Side-chain preferences of a minibinder against an IPExxxVDY family protein

The binder covers a patch of a bacterial IPExxxVDY family protein made up of a helix, the loop that follows it and a phenylalanine from a strand. Two tyrosines on the helix join this phenylalanine to form an aromatic surface, while arginines and lysines give the site a mostly positive charge.

Target sequence: MAVHKLVLEDVFDEVTFTLIAIHCSIKDYRLAYLLNKNLGIRLARKASDLDFSVFNSMYSIFEWEDCKHMATWSLVSNICKTEILQEVNFKSLFDTQEKIIKTNYLIPEYKSVNYFLKIENEYHSGNEKYILDSILKIPQVVTAFSVDTALLKSKDNLIFS

Starting binder sequence: MSKYFKLFKEAGMSYDDMINIVYDYVPEDQALEMMNALSNDDEDIEEKFERIFDENEDRLDENEEEVEEKLEEFLAWKAERSQ

Predicted structure:
Amino acid sequence: MAVHKLVLEDVFDEVTFTLIAIHCSIKDYRLAYLLNKNLGIRLARKASDLDFSVFNSMYSIFEWEDCKHMATWSLVSNICKTEILQEVNFKSLFDTQEKIIKTNYLIPEYKSVNYFLKIENEYHSGNEKYILDSILKIPQVVTAFSVDTALLKSKDNLIFS
Amino acid sequence: MSKYFKLFKEAGMSYDDMINIVYDYVPEDQALEMMNALSNDDEDIEEKFERIFDENEDRLDENEEEVEEKLEEFLAWKAERSQ
Repeated sequence: MAVHKLVLEDVFDEVTFTLIAIHCSIKDYRLAYLLNKNLGIRLARKASDLDFSVFNSMYSIFEWEDCKHMATWSLVSNICKTEILQEVNFKSLFDTQEKIIKTNYLIPEYKSVNYFLKIENEYHSGNEKYILDSILKIPQVVTAFSVDTALLKSKDNLIFS
Repeated sequence: MSKYFKLFKEAGMSYDDMINIVYDYVPEDQALEMMNALSNDDEDIEEKFERIFDENEDRLDENEEEVEEKLEEFLAWKAERSQ
């Protein structure tokens, strides 16, 4: 009875990935280039963004399928800023539209993080320290750290179809 | 062939090194095109780089001093590693 229940939980709990949060204010393609060079990986921009139409937000994604190691690497933007034109009927002496910036987050519990690097199928779980150390050597990176995905409330936002 | 593309090839730059020098002077969509061509091992990567350098020659000319400084930094770096 307890053994049967534990077996079911083990099957569902084995879907994990490595997640690294990156504080870096440069553009996504510049970071992807630096990661490719410093880690020896091959991130490429996907034609379609991550689309969260319920929140009217989209996030850039770069991906590399490492077929040799059966791993998938993804660099995703965490912050989406959208310009919303708002009619200023109650404020303006003139008929003008005010531009308002709405900010949405892929992972709202980490609002200060610019990017996440996700590695699916952790065939080399010991590599995380090497990856972190390599990212931290990039001068344009302010800092980076591992995220405990077991405690991540918004984890489902990082499951790409 | 663009004068900058020819110059960088003659200097022995890889496509990686070319991107590192020029991504501030090309439009974002073209910088992405260059990076993706390299990541995907596109067979036409040379044609894409030459075209993008041709289309942005005026912007590179406007920043010639900075581009030349970056080229000199690359050549100095290369000479040190060749010792």

The 83-residue binder meets this surface mainly with its second and third helices. Helix 2 lies against target R30, Y33 and K37, and helix 3 runs from target Y29 past F62 to the loop spanning R42 to R45. All structures described here, and all verdicts on whether a swap strengthens binding, weakens it or leaves it alone, are computed rather than measured. Each design makes one swap in the running best, initially the starting binder, and is compared with it.

1. The first design makes the swap M35L in binder helix 3, and computed binding goes up sharply. The methionine rests against target A32, Y33 and F62. Leucine keeps the two aromatic partners and gives up A32, while binder Y23 loses a hydrogen bond to target R30. The contacts alone do not explain the gain, though a branched, less flexible side chain may fit the rings better. This design becomes the running best.

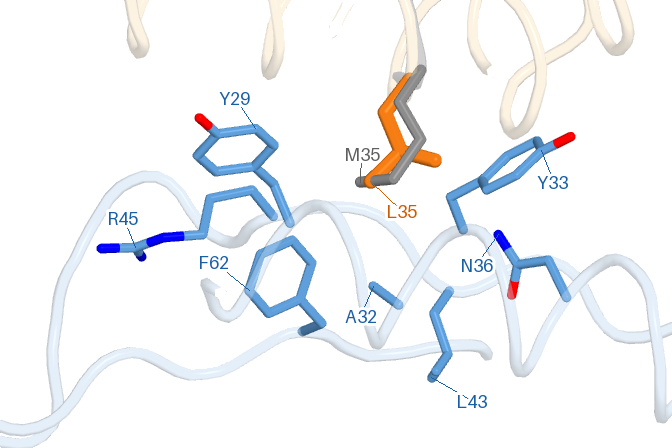
M35L is shown with target residues including A32, Y33 and F62, with the old side chain in gray, the new one in orange and the target's residues in blue. These views use one predicted model apiece and draw its polar contacts as dashes; the text goes by what most predictions agree on, which may be fewer bonds.

2. With E28N, early in helix 3, the binder is predicted to bind far worse. The glutamate lies against target Y29, whereas the asparagine variant cannot be placed on the target with confidence. Asparagine is shorter and neutral, so it may lose both the reach to the ring and an attraction to nearby target K27. The running best keeps E28.

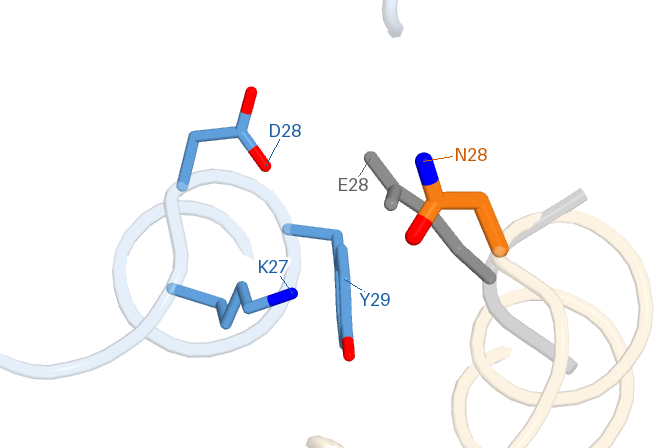
E28N is shown beside target K27, D28 and Y29.

3. E28M, at the same position, is predicted to impair binding severely. No reliable bound arrangement emerges to show what becomes of the contact with target Y29. Since a long nonpolar side chain fares badly as well as a short polar one, the negative charge probably matters, despite the proximity of target D28. The swap is dropped.

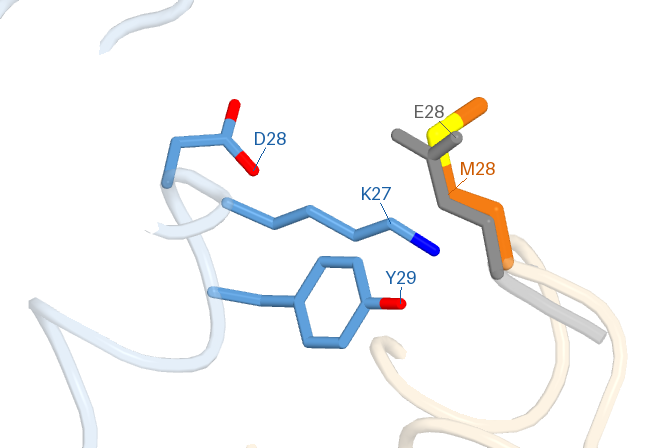
Target K27, D28 and Y29 are drawn around the E28M swap.

4. S39T adds a methyl group near the end of helix 3, and the modelled interface deteriorates greatly. Serine sits against target R42 and A44 and forms hydrogen bonds with target N36 and the backbone of L43. Threonine retains most of this and adds a bond from its own backbone to R42, but loses the one to target N36. The branch may turn the hydroxyl away from an important partner. Serine stays.

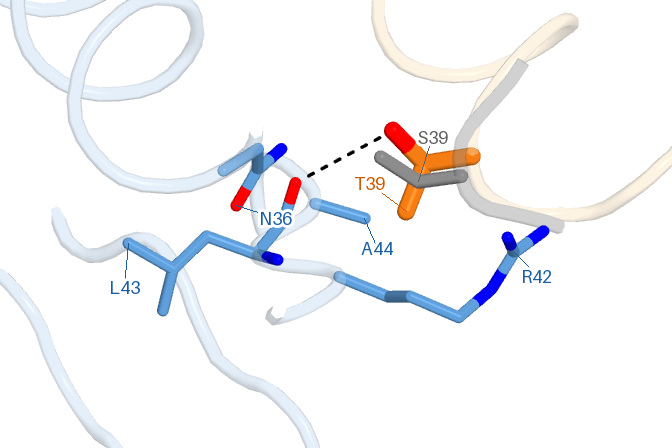
S39T appears with target N36, R42, L43 and A44.

5. N36W, in binder helix 3, is expected to reduce affinity greatly. The binder's asparagine lies along target A44 and R45 and forms a hydrogen bond to the R45 backbone. With tryptophan, the binder's position becomes uncertain, plausibly because the large ring cannot reproduce that close polar fit to the loop. The running best is unchanged.

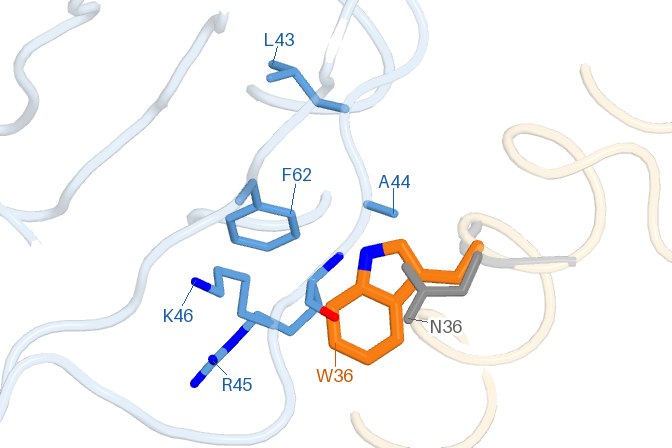
The N36W variant is laid onto the earlier design's pose, near target residues including A44, R45 and F62.

6. Computed binding also goes far down with N36I, and again no dependable complex is obtained. Isoleucine is much nearer to asparagine in size, but its side chain cannot bond to the backbone of target R45. This suggests that bulk is not the only difficulty at this position. The binder keeps its asparagine.

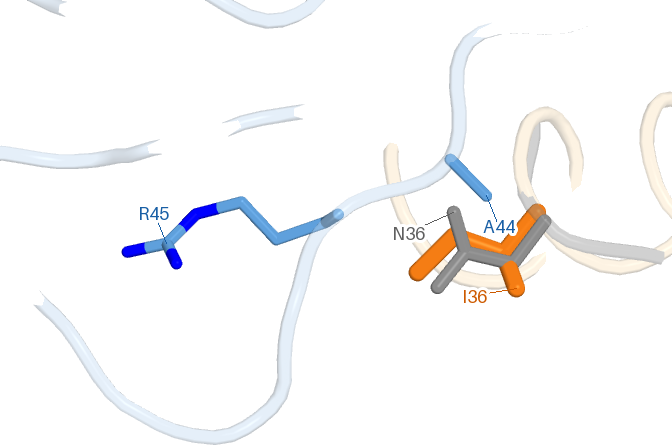
The N36I variant is overlaid on the earlier design's pose beside target A44 and R45.

7. The design carrying A31L in helix 3 is predicted to bind worse. Both side chains touch target Y29, but with leucine, binder Y23 loses contact with target Y33 and binder D24 loses its salt bridge to target R30. The larger residue may shift the binder enough to loosen these neighbouring interactions. Alanine is retained.

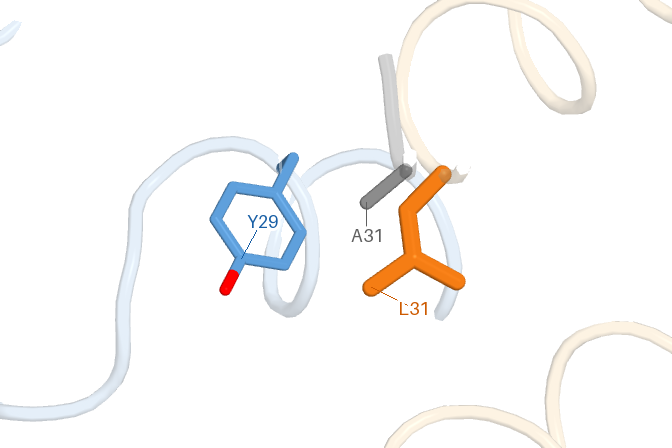
A31L is shown against target Y29.

8. With L38Y, late in helix 3, the modelled interface improves. In the running best, the leucine has no consistent contact with the target. Tyrosine lies against target R42 and bonds to it through its own backbone, although binder D16 no longer rests on target Y33. Aromatic rings pair well with the flat, positive end of arginine, which may account for the gain. L38Y joins M35L in the running best.

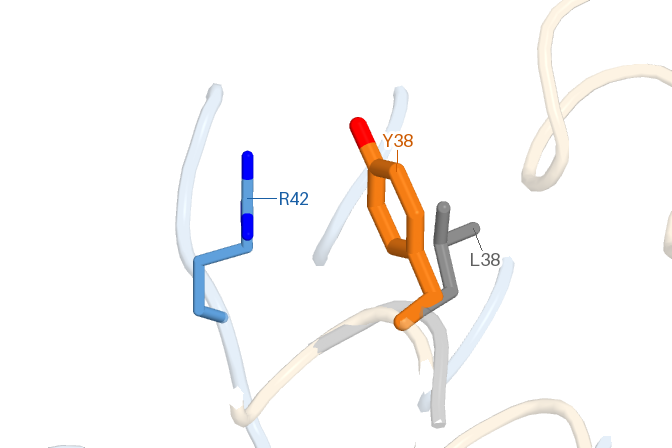
L38Y is shown next to target R42.

9. Y38E replaces the new ring with an acid and is predicted to impair binding greatly. Where tyrosine engages target R42, the glutamate variant has no trustworthy placement. An opposite charge might seem a natural partner for arginine, but the result suggests that a broad packing surface is more useful here. Tyrosine remains.

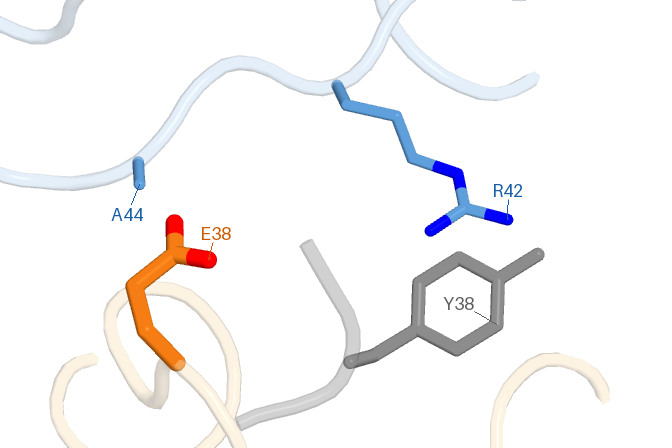
The Y38E variant is superimposed on the earlier design's pose, with target R42 and A44.

10. D41E, in the loop after helix 3, leaves computed binding about the same. Both acids form a salt bridge with target R42, and the loop and the flexible arginine presumably absorb the extra length. The running best keeps D41.

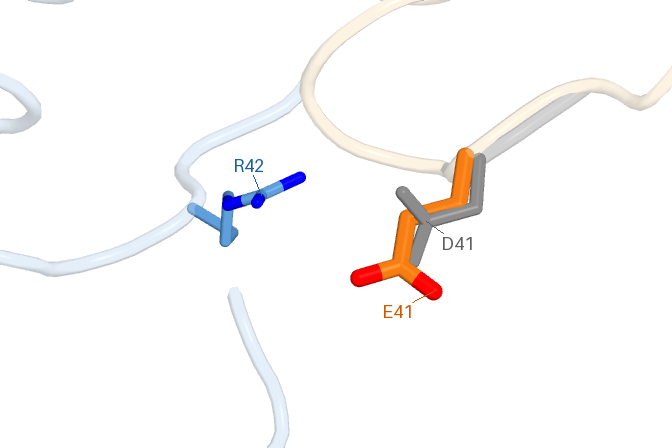
D41E is drawn with target R42.

11. Y23M, in helix 2, is expected to enhance affinity. Tyrosine contacts target R30 and Y33, and methionine keeps both while also reaching Y29. Binder N20 gains a hydrogen bond to R30, although binder K70 now lies near that same positive residue. A flexible nonpolar chain seems to settle among the target's tyrosines more easily than a rigid ring. The swap is carried forward with M35L and L38Y.

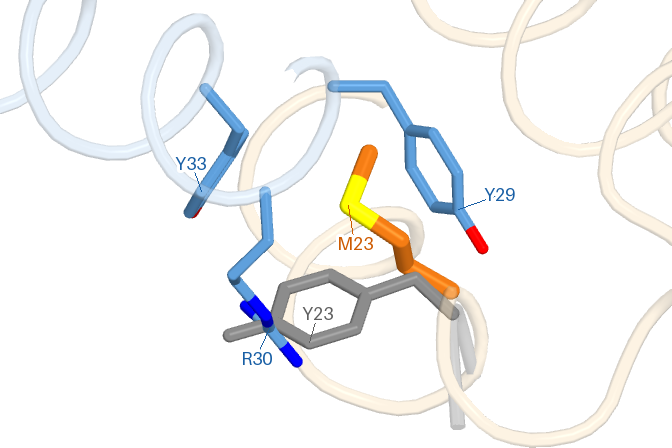
Y23M is shown among target Y29, R30 and Y33.

12. D41E is made again, now alongside M23, and predicted binding is essentially unchanged. Glutamate preserves the salt bridge to target R42 and adds some packing against it, without evident benefit. Either acid appears adequate, and aspartate stays.

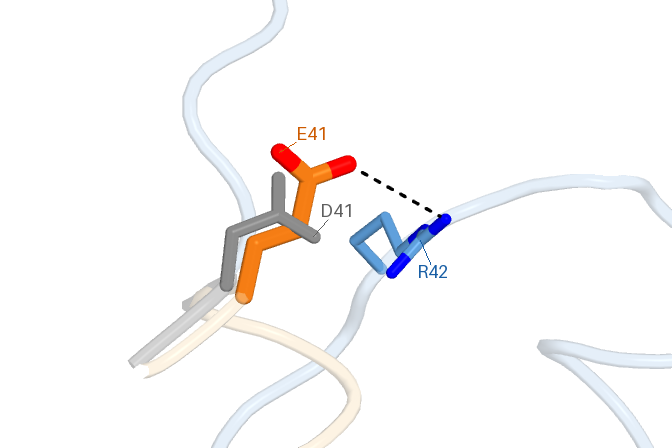
Target R42 is shown beside the D41E swap.

13. When D24E lengthens the acid in the loop after helix 2, computed binding goes down. Aspartate forms a salt bridge with target R30, which glutamate only grazes. The hydrogen bond from binder N20 to R30 also disappears, and separating binder K70 from R30 apparently does not compensate. Unlike position 41, this site seems to need a particular length as well as a charge, and D24 is kept.

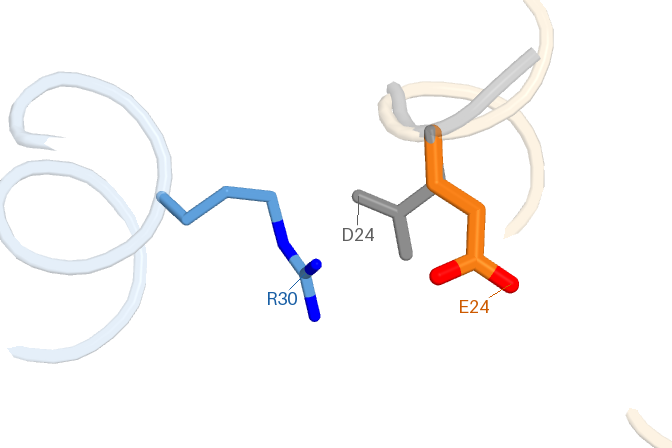
D24E appears next to target R30.

14. The S39D design, altered in helix 3, is predicted to bind far worse. Serine's hydrogen bonds to target N36 and the L43 backbone give way to a complex too uncertain to interpret. Taken with the threonine result, this points to a snug site suited to a small hydroxyl, even with positive target R42 close by. The swap is discarded.

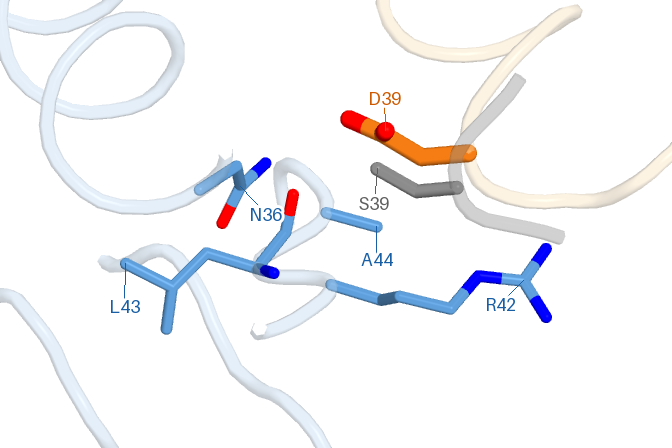
S39D is shown with target N36, R42, L43 and A44.

15. N36D turns the binder's helix 3 amide into an acid, and computed binding falls steeply. The variant has no well-defined place on the target. Aspartate has nearly the shape of asparagine, but its side chain cannot donate a hydrogen bond, so the link to the target R45 backbone may depend on a donor. The running best stands.

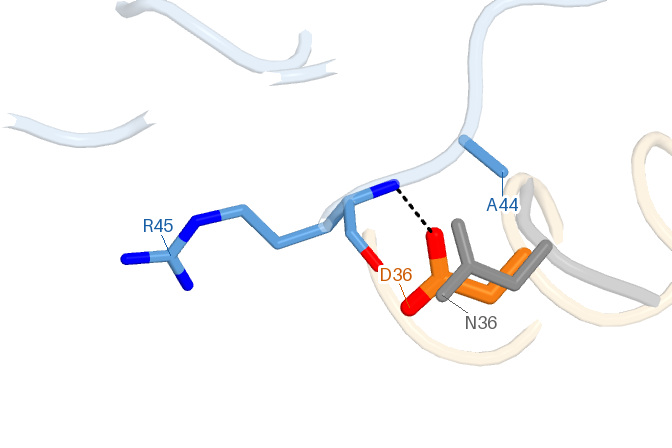
N36D is drawn beside target A44 and R45.

16. M23K, in helix 2, is expected to reduce affinity sharply. Methionine nestles against target Y29, R30 and Y33, whereas no convincing bound structure is found with lysine. Although similarly long and flexible, lysine would bring a positive charge into a largely nonpolar contact next to R30, a likely source of the penalty. Methionine is retained.

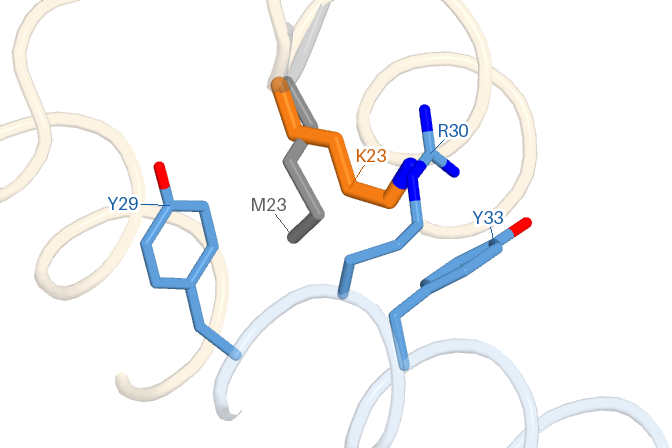
The M23K variant is laid onto the earlier design's pose among target Y29, R30 and Y33.

17. L35M restores the starting residue in helix 3, and the modelled interface deteriorates. Methionine keeps target Y33 and picks up Y29 and A32, but loses F62. Binder N20 also loses its hydrogen bond to target R30, and binder S39 parts from target N36 and A44. As in the first design, leucine is favored, perhaps because it seats the helix better, and it stays.

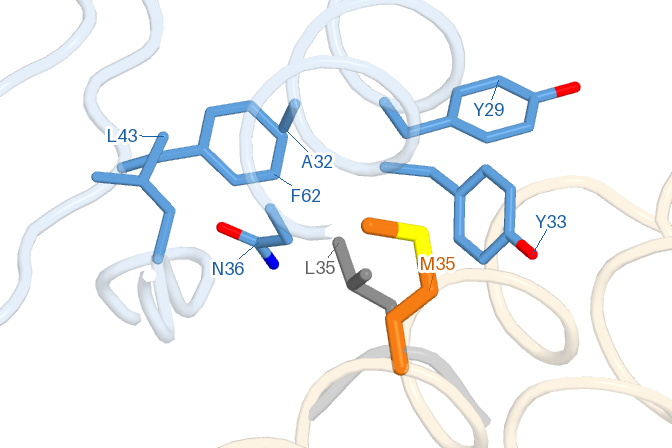
L35M is shown with target residues including Y29, A32, Y33 and F62.

18. N36Q extends the binder's helix 3 amide by one carbon and is predicted to impair binding severely. No secure placement replaces the asparagine's fit against target A44 and R45. Glutamine offers the same hydrogen-bonding groups, so the distance to the target backbone probably matters as well as the chemistry. The swap is not kept.

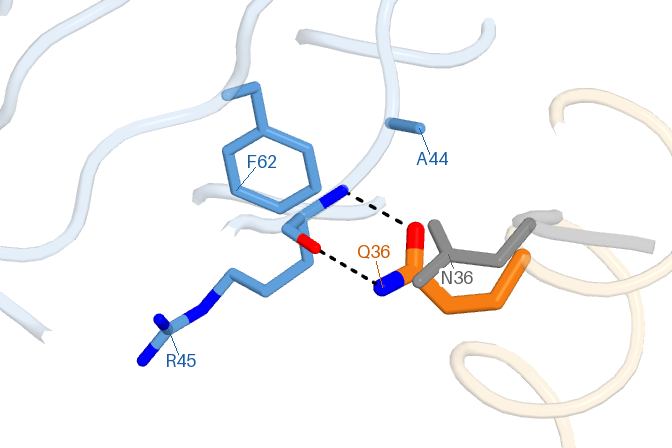
N36Q appears with target A44, R45 and F62.

The best design overall is design 11, which combines Y23M, M35L and L38Y. It is predicted to bind far better than the starting binder, and its interface is modelled with confidence.

Final binder sequence: MSKYFKLFKEAGMSYDDMINIVMDYVPEDQALEMLNAYSNDDEDIEEKFERIFDENEDRLDENEEEVEEKLEEFLAWKAERSQ

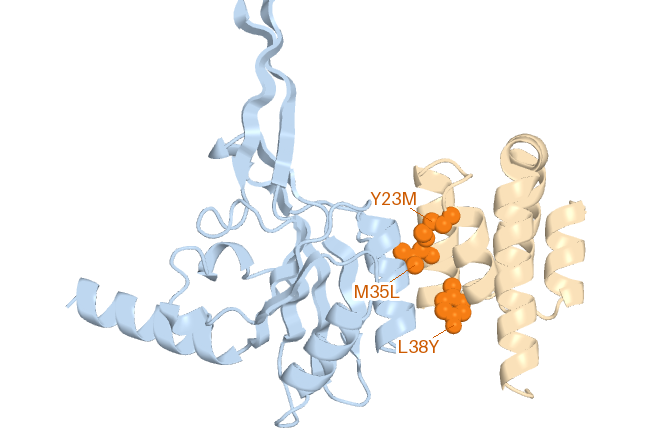
The whole final complex is shown with the target in pale blue, the binder in pale orange and the side chains that differ from the start as orange spheres.

On the aromatic surface formed by target Y29, Y33 and F62, the predictions favor well-fitted nonpolar binder residues: methionine at 23, leucine at 35 and a small alanine at 31. Along the target loop, they favor asparagine at binder position 36 and serine at 39, whose short polar side chains bond to the target backbone, and tyrosine at 38 against target R42. Binder acids complete the interface, with aspartate at 24 for target R30, glutamate at 28 beside target Y29, and either acid at 41 for target R42.

The swaps to avoid, by the same predictions, are those that enlarge binder positions 31 or 39, alter the length or chemistry of 36, lengthen the acid at 24, neutralize 28 or put a positive charge at 23. Although the site is rich in basic residues, new acids at 36, 38 and 39 all lower computed binding sharply, so local shape and hydrogen bonding appear to count for more there than opposite charge.